# Review of an antibody Fv design against an alphaproteobacterial UPF0033 domain

The target is a UPF0033 domain-containing protein from Alphaproteobacteria. The site is made of two helices and a short loop, and it poses a mixed problem: greasy side chains that need to be covered, set among lysines, an arginine, an aspartate and a histidine that lose water when buried and need polar partners in return. Every structure and binding effect below was computed by models; none has been measured in a laboratory.

Residues are numbered sequentially along each chain shown.

Target sequence: MIEEHDFIGLKCPLPVLKAKRVLKNLIKGKKVTFISDDPASPIDFTHFSENEGYEISIKSTSKGIHYFTMYKNET

Starting antibody, heavy and light chains: VH: EVQLVESGGGLVQPGRSLRLSCTTSGFTFSDYIISWFRQAPGKGLEWVGFIYPKFKLNTAEYAAFVKGRFTISRDDSRSIAYLQMTSLKPEDTAVYYCSRIGFFDLRADYWGQGTLVTVSS VL: DILMTQTPLSLSVTPGQPASISCKSSQSLLEKFGLEEFYWYLQKPGQSPQLLIYEVSNRYSGVPERFSGSGSGTDFTLKIRRVEAEDVGVYYCMQVNEVPYTFGQGTKVEIK

Co-folded model of the target and the binder:
């Protein structure tokens, strides 16, 4: 079961800022999903993941809901 | 050492224009939001607007009182941000501060010393 | 827009005594995860603002332990356990939950 965090209604940069707080204490290898409806979130989360070394998978619905599943490799 | 230094303030007549500069050093300028604040003499702090980092295509946000009169820009190659003020009014009289804001923490942790803009006939 | 209201607007304190400053927001700053984007700044006489407290209760680097922040939702408090001469200045609360970013009116702290 993947832990989920619902950030619908929050606007840039709040979704990724709050995701950073969750990820700070995340056990390596554990996956977490963040949910956002802000059109800016895919860019923000991609940039964050590249800067901090997280793996990220992005799924978006036709209604503009974005799901970001993130983790760090255990190596 | 992180530094921000504002310049370009002075006395101007109402209706005129003035460009302020925020010259920075000691940090990766292109990764930060640069925000302008102001403080009228004897009054409190007020947010003017900010400009996003390069990866957000340098888009800007403004307080409502700006009403299209001010434009924030940045030159990442020189690590300088600008506040272009037009159609200046007496109520724009203030000390203008720039500050950096971390995109991923929203902390305005370093501020310049400010530059005084006086708008008077 | 979120209106930030500080009380008191002025405070005279005997050195070594506690001080308490209240800030109330016109809307709740509370998010699903209990993190409010709420900050305290100090502006000493003749200086630019300096960050004291970020995210309600976290002291910024170099800030003495006598400063503490607390609160949630709409009600926030800054406390100085024992006021020292260097604590003189104007204290501002600030929210960054949403644009436009807004400050309280300021609380001037003086030593008597």

In the starting model, heavy-chain F55 covered target I43 and H47, and K56 paired with D44. Heavy-chain F103, F104 and L106 filled the middle of the site, from C12 and P13 across to F48. The light chain sat near F7, L17 and R21, with E55 forming a salt bridge to R21. Each round below changed the baseline, meaning the best design so far.

## Light-chain F33W

This edit in CDR-L1 left predicted binding unchanged, so the baseline kept F33. The phenylalanine rested against target F7. Tryptophan kept that contact, reached D6 and added a side-chain hydrogen bond to the D6 backbone. The extra contact probably lies too far from the core of the site to matter much.

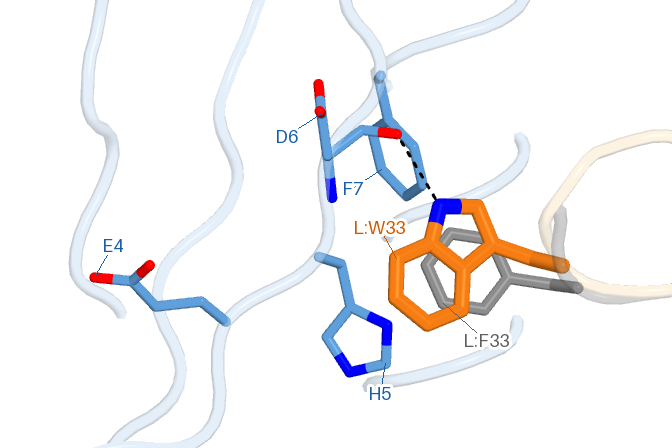
Light-chain F33W near target D6 and F7, with the old side chain in gray, the new one in orange and target residues in blue. Only one of the repeated predictions is pictured each time, with dashes for its possible hydrogen bonds; only those that persist from model to model count as bonds in the text.

## Light-chain K32R

The calculation tolerated this CDR-L1 edit without favoring it, and K32 stayed. Lysine had only a marginal contact with target D6, while arginine made a side-chain hydrogen bond to the backbone of I8. Both residues are positively charged, so the swap probably changed little of substance.

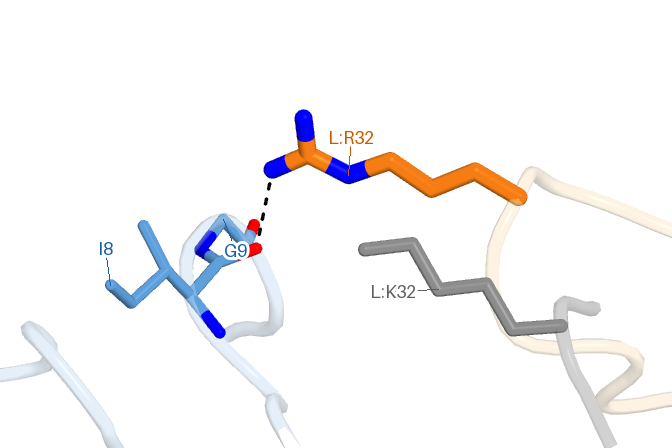
Light-chain K32R near target I8 and G9, with the old binder laid onto the new pose.

## Heavy-chain F55L

This CDR-H2 edit is predicted to weaken binding greatly, and F55 was retained. The phenylalanine lay against target I43 and H47. Leucine is still greasy but smaller and not aromatic, which may leave this patch poorly filled. The model gave no reliable pose for the variant, so its new contacts are unknown.

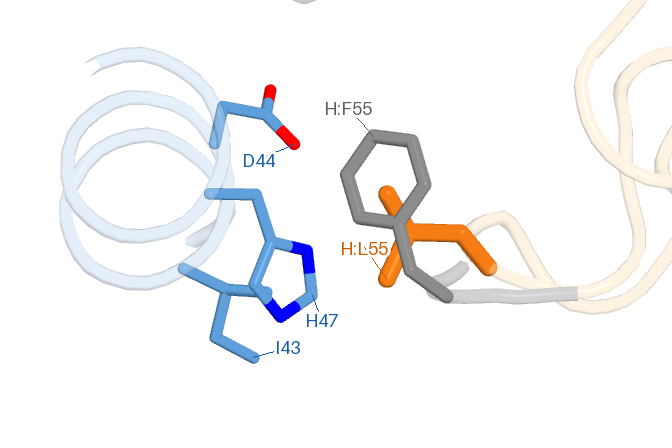
Heavy-chain F55L beside target I43, D44 and H47.

## Heavy-chain F104I/L106M with light-chain E37K

Together these three edits are predicted to be severely damaging, and none was carried forward. F104 had covered target V16, K20, H47 and F48; L106 had touched P13 and L17; light-chain E37 had rested on L17. Isoleucine gives up an aromatic ring, and E37K adds positive charge to a site already rich in it. Either could have contributed, but the round cannot separate them, and the variant's pose was unreliable.

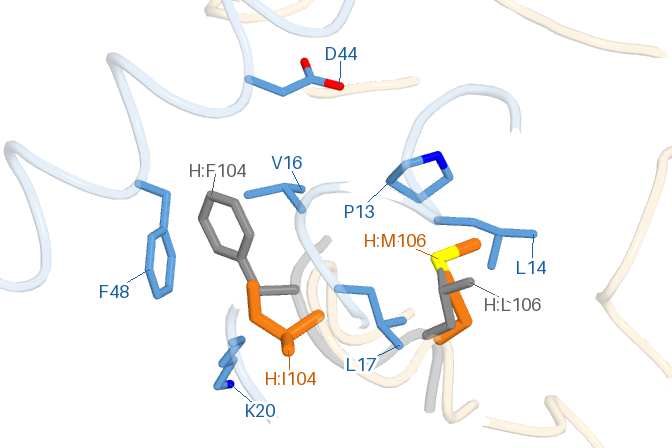
Heavy-chain F104I and L106M around target P13, V16, L17, K20 and F48, with the variant laid onto the earlier design's pose.

## Heavy-chain F55Y

Predicted binding was reduced, though less drastically than with leucine at this position, and the baseline kept F55. Tyrosine preserves the ring that met target I43 and H47 but adds a hydroxyl, which may be awkward to accommodate in a greasy contact. Without a trustworthy pose, that remains a guess.

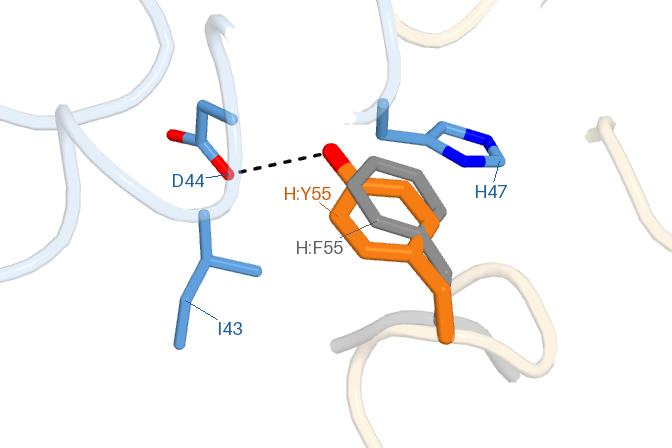
Heavy-chain F55Y beside target I43, D44 and H47.

## Heavy-chain F55E

The calculation strongly disfavored this edit, and F55 stayed again. Glutamate replaces a greasy ring with a negative charge, next to target I43 and close to the like-charged D44. Loss of hydrophobic cover and charge repulsion are both plausible causes, although the new pose could not be trusted.

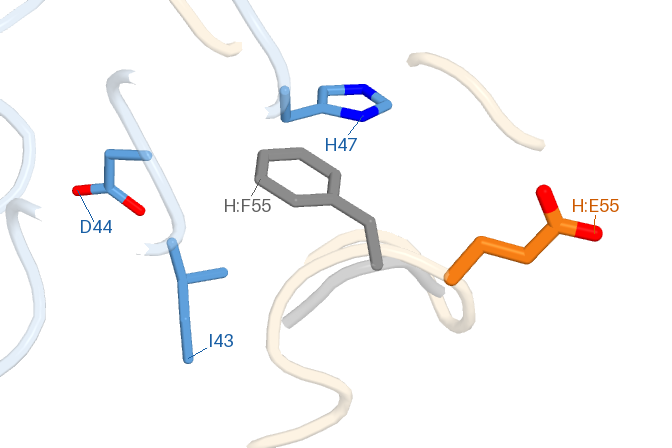
Heavy-chain F55E beside target I43, D44 and H47, with the variant laid onto the earlier design's pose.

## Heavy-chain F55S/K56E with light-chain E55R

This trio is expected to hurt binding badly, and the baseline was left as it was. Serine removes the bulk facing target I43 and H47. The other two edits reverse the binder's charge in two salt bridges, heavy-chain K56 with target D44 and light-chain E55 with target R21, setting like against like. All three changes are chemically unfavorable on paper, but their shares cannot be divided, and no dependable pose emerged.

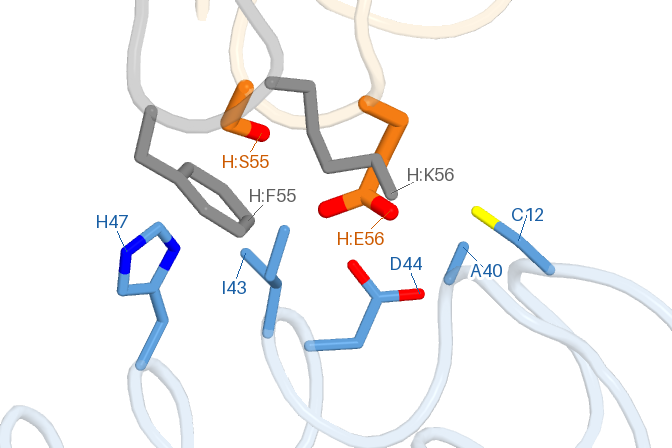
Heavy-chain F55S and K56E near target C12, A40, I43, D44 and H47.

## Heavy-chain F103Y

This CDR-H3 edit is predicted to strengthen binding, and Y103 joined the baseline. Phenylalanine had touched target C12, P13 and D44. Tyrosine kept P13 and D44, gave up C12 and gained a hydrogen bond to D44. A polar partner for the aspartate, with the ring retained, likely explains the gain.

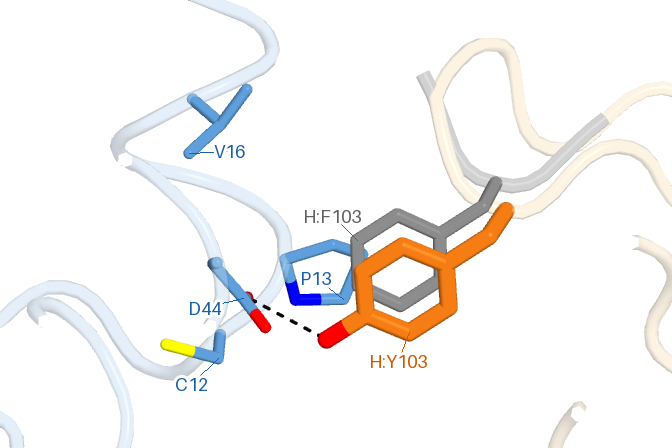
Heavy-chain F103Y near target C12, P13, V16 and D44.

## Heavy-chain F104Y

Made alone, this neighboring edit left predicted binding about level, so F104 remained for now. Tyrosine still covered target V16, H47 and F48, and its side chain added hydrogen bonds to H47 and to the F48 backbone. In exchange, the residue's own backbone lost its hydrogen bond to K20, and light-chain L35 lost contact with R21. The gains and losses may have cancelled.

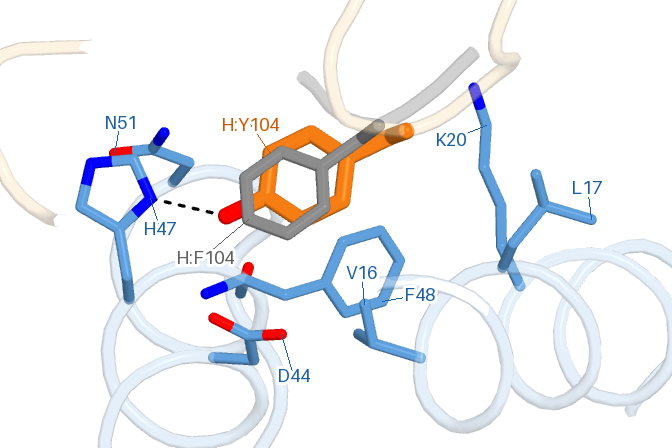
Heavy-chain F104Y near target V16, K20, D44, H47 and F48.

## Heavy-chain F104Y with light-chain L29F/F38I

Repeating F104Y alongside two CDR-L1 edits gave a large predicted improvement, and all three became part of the baseline. This time Y104 kept its backbone hydrogen bond to target K20, while its side chain bonded to H47 and to the backbones of D44 and F48. Neither light-chain position 29 nor 38 steadily touched the target before or after, yet their neighbors F33 and L35 both gained contact with L14. Since F104Y alone had not helped, the light-chain edits seem to matter, perhaps by changing the shape of their loop. Which of the two does so is unresolved.

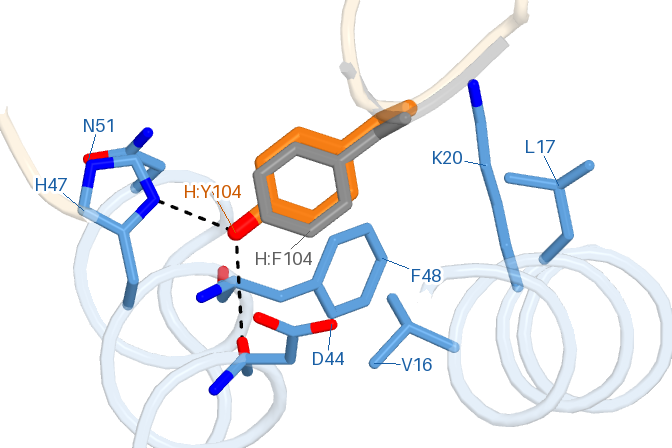
Heavy-chain F104Y, from the round that also changed the light chain, near target V16, K20, D44, H47 and F48.

## Heavy-chain L57G

Predicted binding did not move appreciably with this CDR-H2 edit, and L57 was kept. Neither leucine nor glycine had a steady contact with the target, which fits the neutral result.

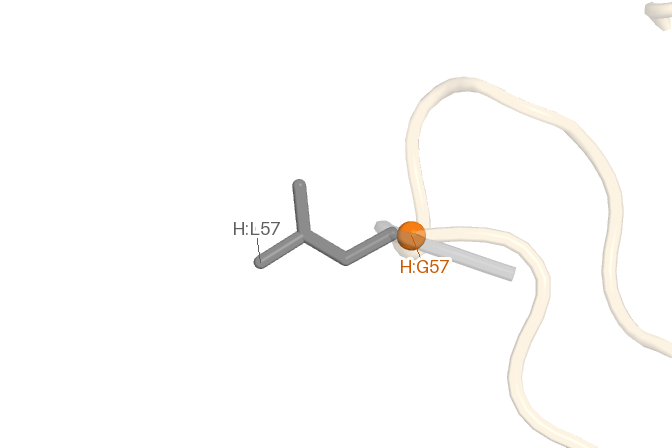
Heavy-chain L57G, with no target residue close enough to be drawn.

## Heavy-chain Y103R

Arginine here is predicted to be highly damaging, so Y103 stayed. The tyrosine had covered target P13 and hydrogen-bonded to D44. Arginine's positive charge might have been expected to suit the aspartate, so opposite charge alone was evidently not enough; losing the aromatic ring may be the cost. The pose was too uncertain to show more.

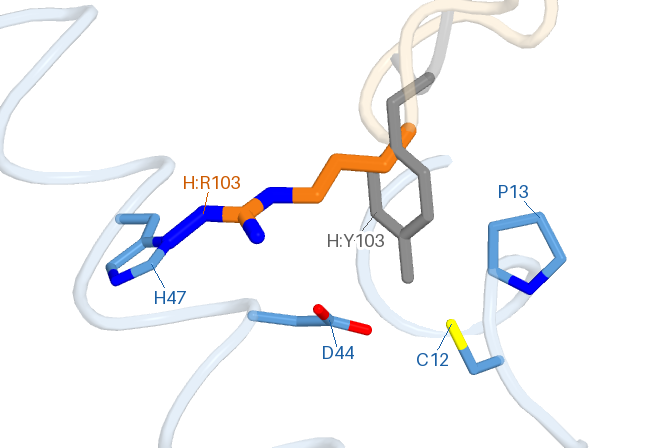
Heavy-chain Y103R near target C12, P13, D44 and H47.

## Heavy-chain Y103F

Putting phenylalanine back reduced predicted binding, and the baseline held on to Y103. The ring regained target C12 and kept P13 and D44, but the hydrogen bond to D44 disappeared. Nearby, Y104 also lost its bonds to K20 and to the D44 backbone, while light-chain E55 gained contact with R21. The missing hydroxyl is the likeliest root of the loss.

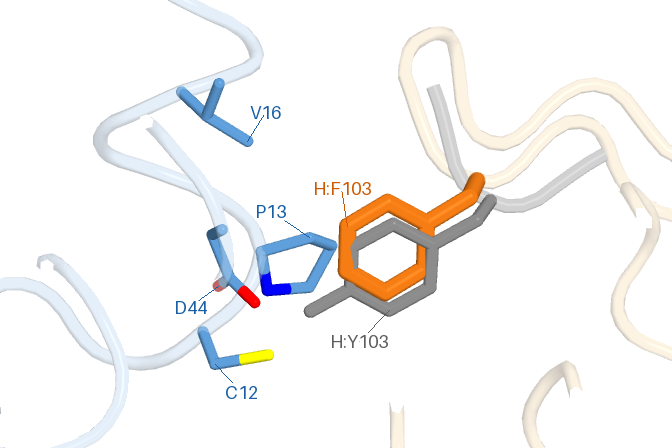
Heavy-chain Y103F near target C12, P13, V16 and D44.

## Heavy-chain Y104H/L106F with light-chain L35H

This combination is predicted to weaken binding severely, and it was set aside. Y104 had supplied both ring contacts and hydrogen bonds around target H47 and F48, L106 had met P13 and L17, and light-chain L35 had covered L14, L17, K18 and R21. Replacing L35 with histidine puts a more polar group against leucines, one possible cause among three. The unreliable pose does not help to choose.

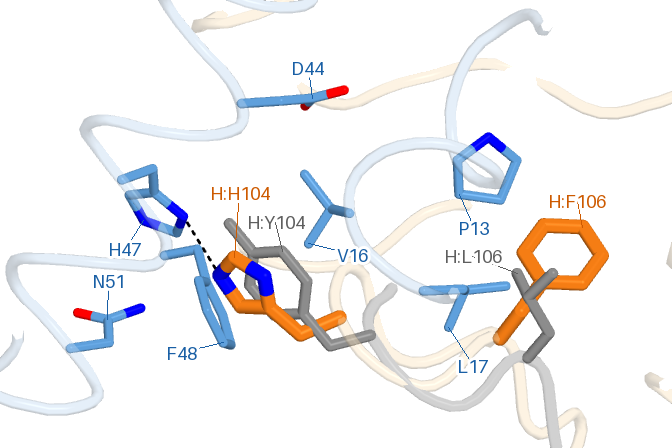
Heavy-chain Y104H and L106F near target P13, V16, L17, H47 and F48.

## Light-chain V96T

This CDR-L3 edit is predicted to be advantageous, and T96 entered the baseline. Neither valine nor threonine steadily touched the target, so the contacts do not explain the gain. Any benefit is presumably indirect.

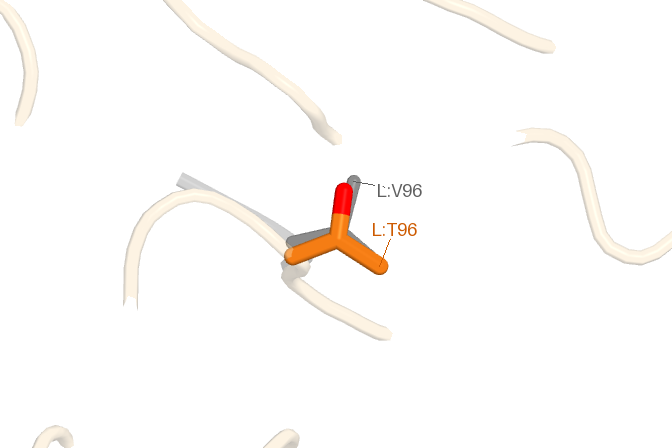
Light-chain V96T, with no target residue close enough to be drawn.

## Heavy-chain L106Y

Tyrosine at this CDR-H3 position is expected to hurt, and L106 was retained. It still touched target P13 and L17, and neighboring D105 gained a salt bridge with K20. However, light-chain F33 lost L10, and both L35 and E37 lost L17. The larger side chain may have crowded the light chain away from the leucines.

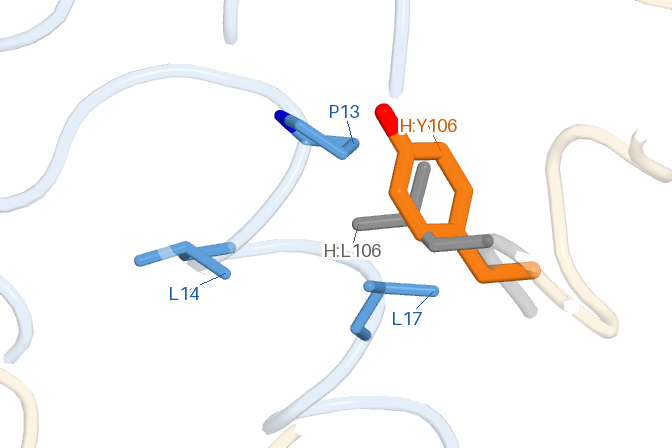
Heavy-chain L106Y near target P13, L14 and L17.

## Heavy-chain Y104Q

The calculation heavily penalized this edit, leaving Y104 in place. Glutamine kept contact with target V16 and F48 and the backbone hydrogen bond to K20. It lost the contact with H47 and every side-chain hydrogen bond that tyrosine had made. A polar group without the aromatic ring appears to be a poor substitute.

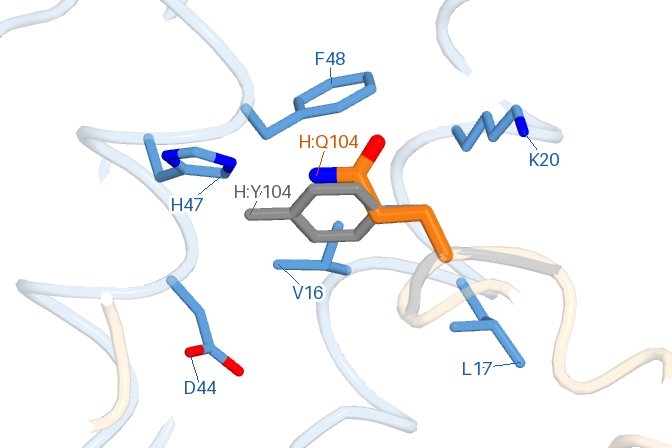
Heavy-chain Y104Q near target V16, K20, D44, H47 and F48.

## The final design

The best design was the baseline as it stood after V96T. It carries heavy-chain F103Y/F104Y and light-chain L29F/F38I/V96T, and its predicted binding is greatly improved over the start.

Final antibody, heavy and light chains: VH: EVQLVESGGGLVQPGRSLRLSCTTSGFTFSDYIISWFRQAPGKGLEWVGFIYPKFKLNTAEYAAFVKGRFTISRDDSRSIAYLQMTSLKPEDTAVYYCSRIGYYDLRADYWGQGTLVTVSS VL: DILMTQTPLSLSVTPGQPASISCKSSQSFLEKFGLEEIYWYLQKPGQSPQLLIYEVSNRYSGVPERFSGSGSGTDFTLKIRRVEAEDVGVYYCMQTNEVPYTFGQGTKVEIK

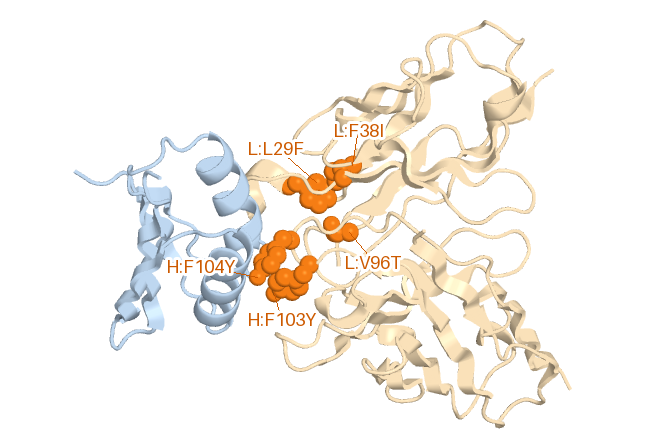
The whole final complex, with the target in pale blue, the binder in pale orange and the side chains that differ from the start as orange spheres.

## What this target wants from a binder

The predictions favor a heavy chain that brings aromatic rings to the second helix. Position 55 wants phenylalanine against target I43 and H47: leucine, tyrosine and glutamate each lowered predicted binding there. Position 103 wants tyrosine, which pairs a ring with a hydrogen bond to D44; phenylalanine did less well and arginine much worse. Position 104 also suits tyrosine, although its advantage over phenylalanine appeared only alongside the light-chain edits. Glutamine there was strongly disfavored.

Position 106 favors leucine, greasy and compact, against P13 and L17. Tyrosine was worse, while methionine and phenylalanine were tried only in failing combinations.

On the light chain, F33 and L35 offer greasy cover for L10, L14 and L17, and E37 and E55 answer the positive charge of R21. Heavy-chain K56 does the same for the negative charge of D44. Keeping those charges is sensible, but their reversals were never tested alone. What to avoid most clearly is trading a central aromatic ring for a merely polar or charged side chain. Residues away from the target deserve attention too, since V96T helped without touching it.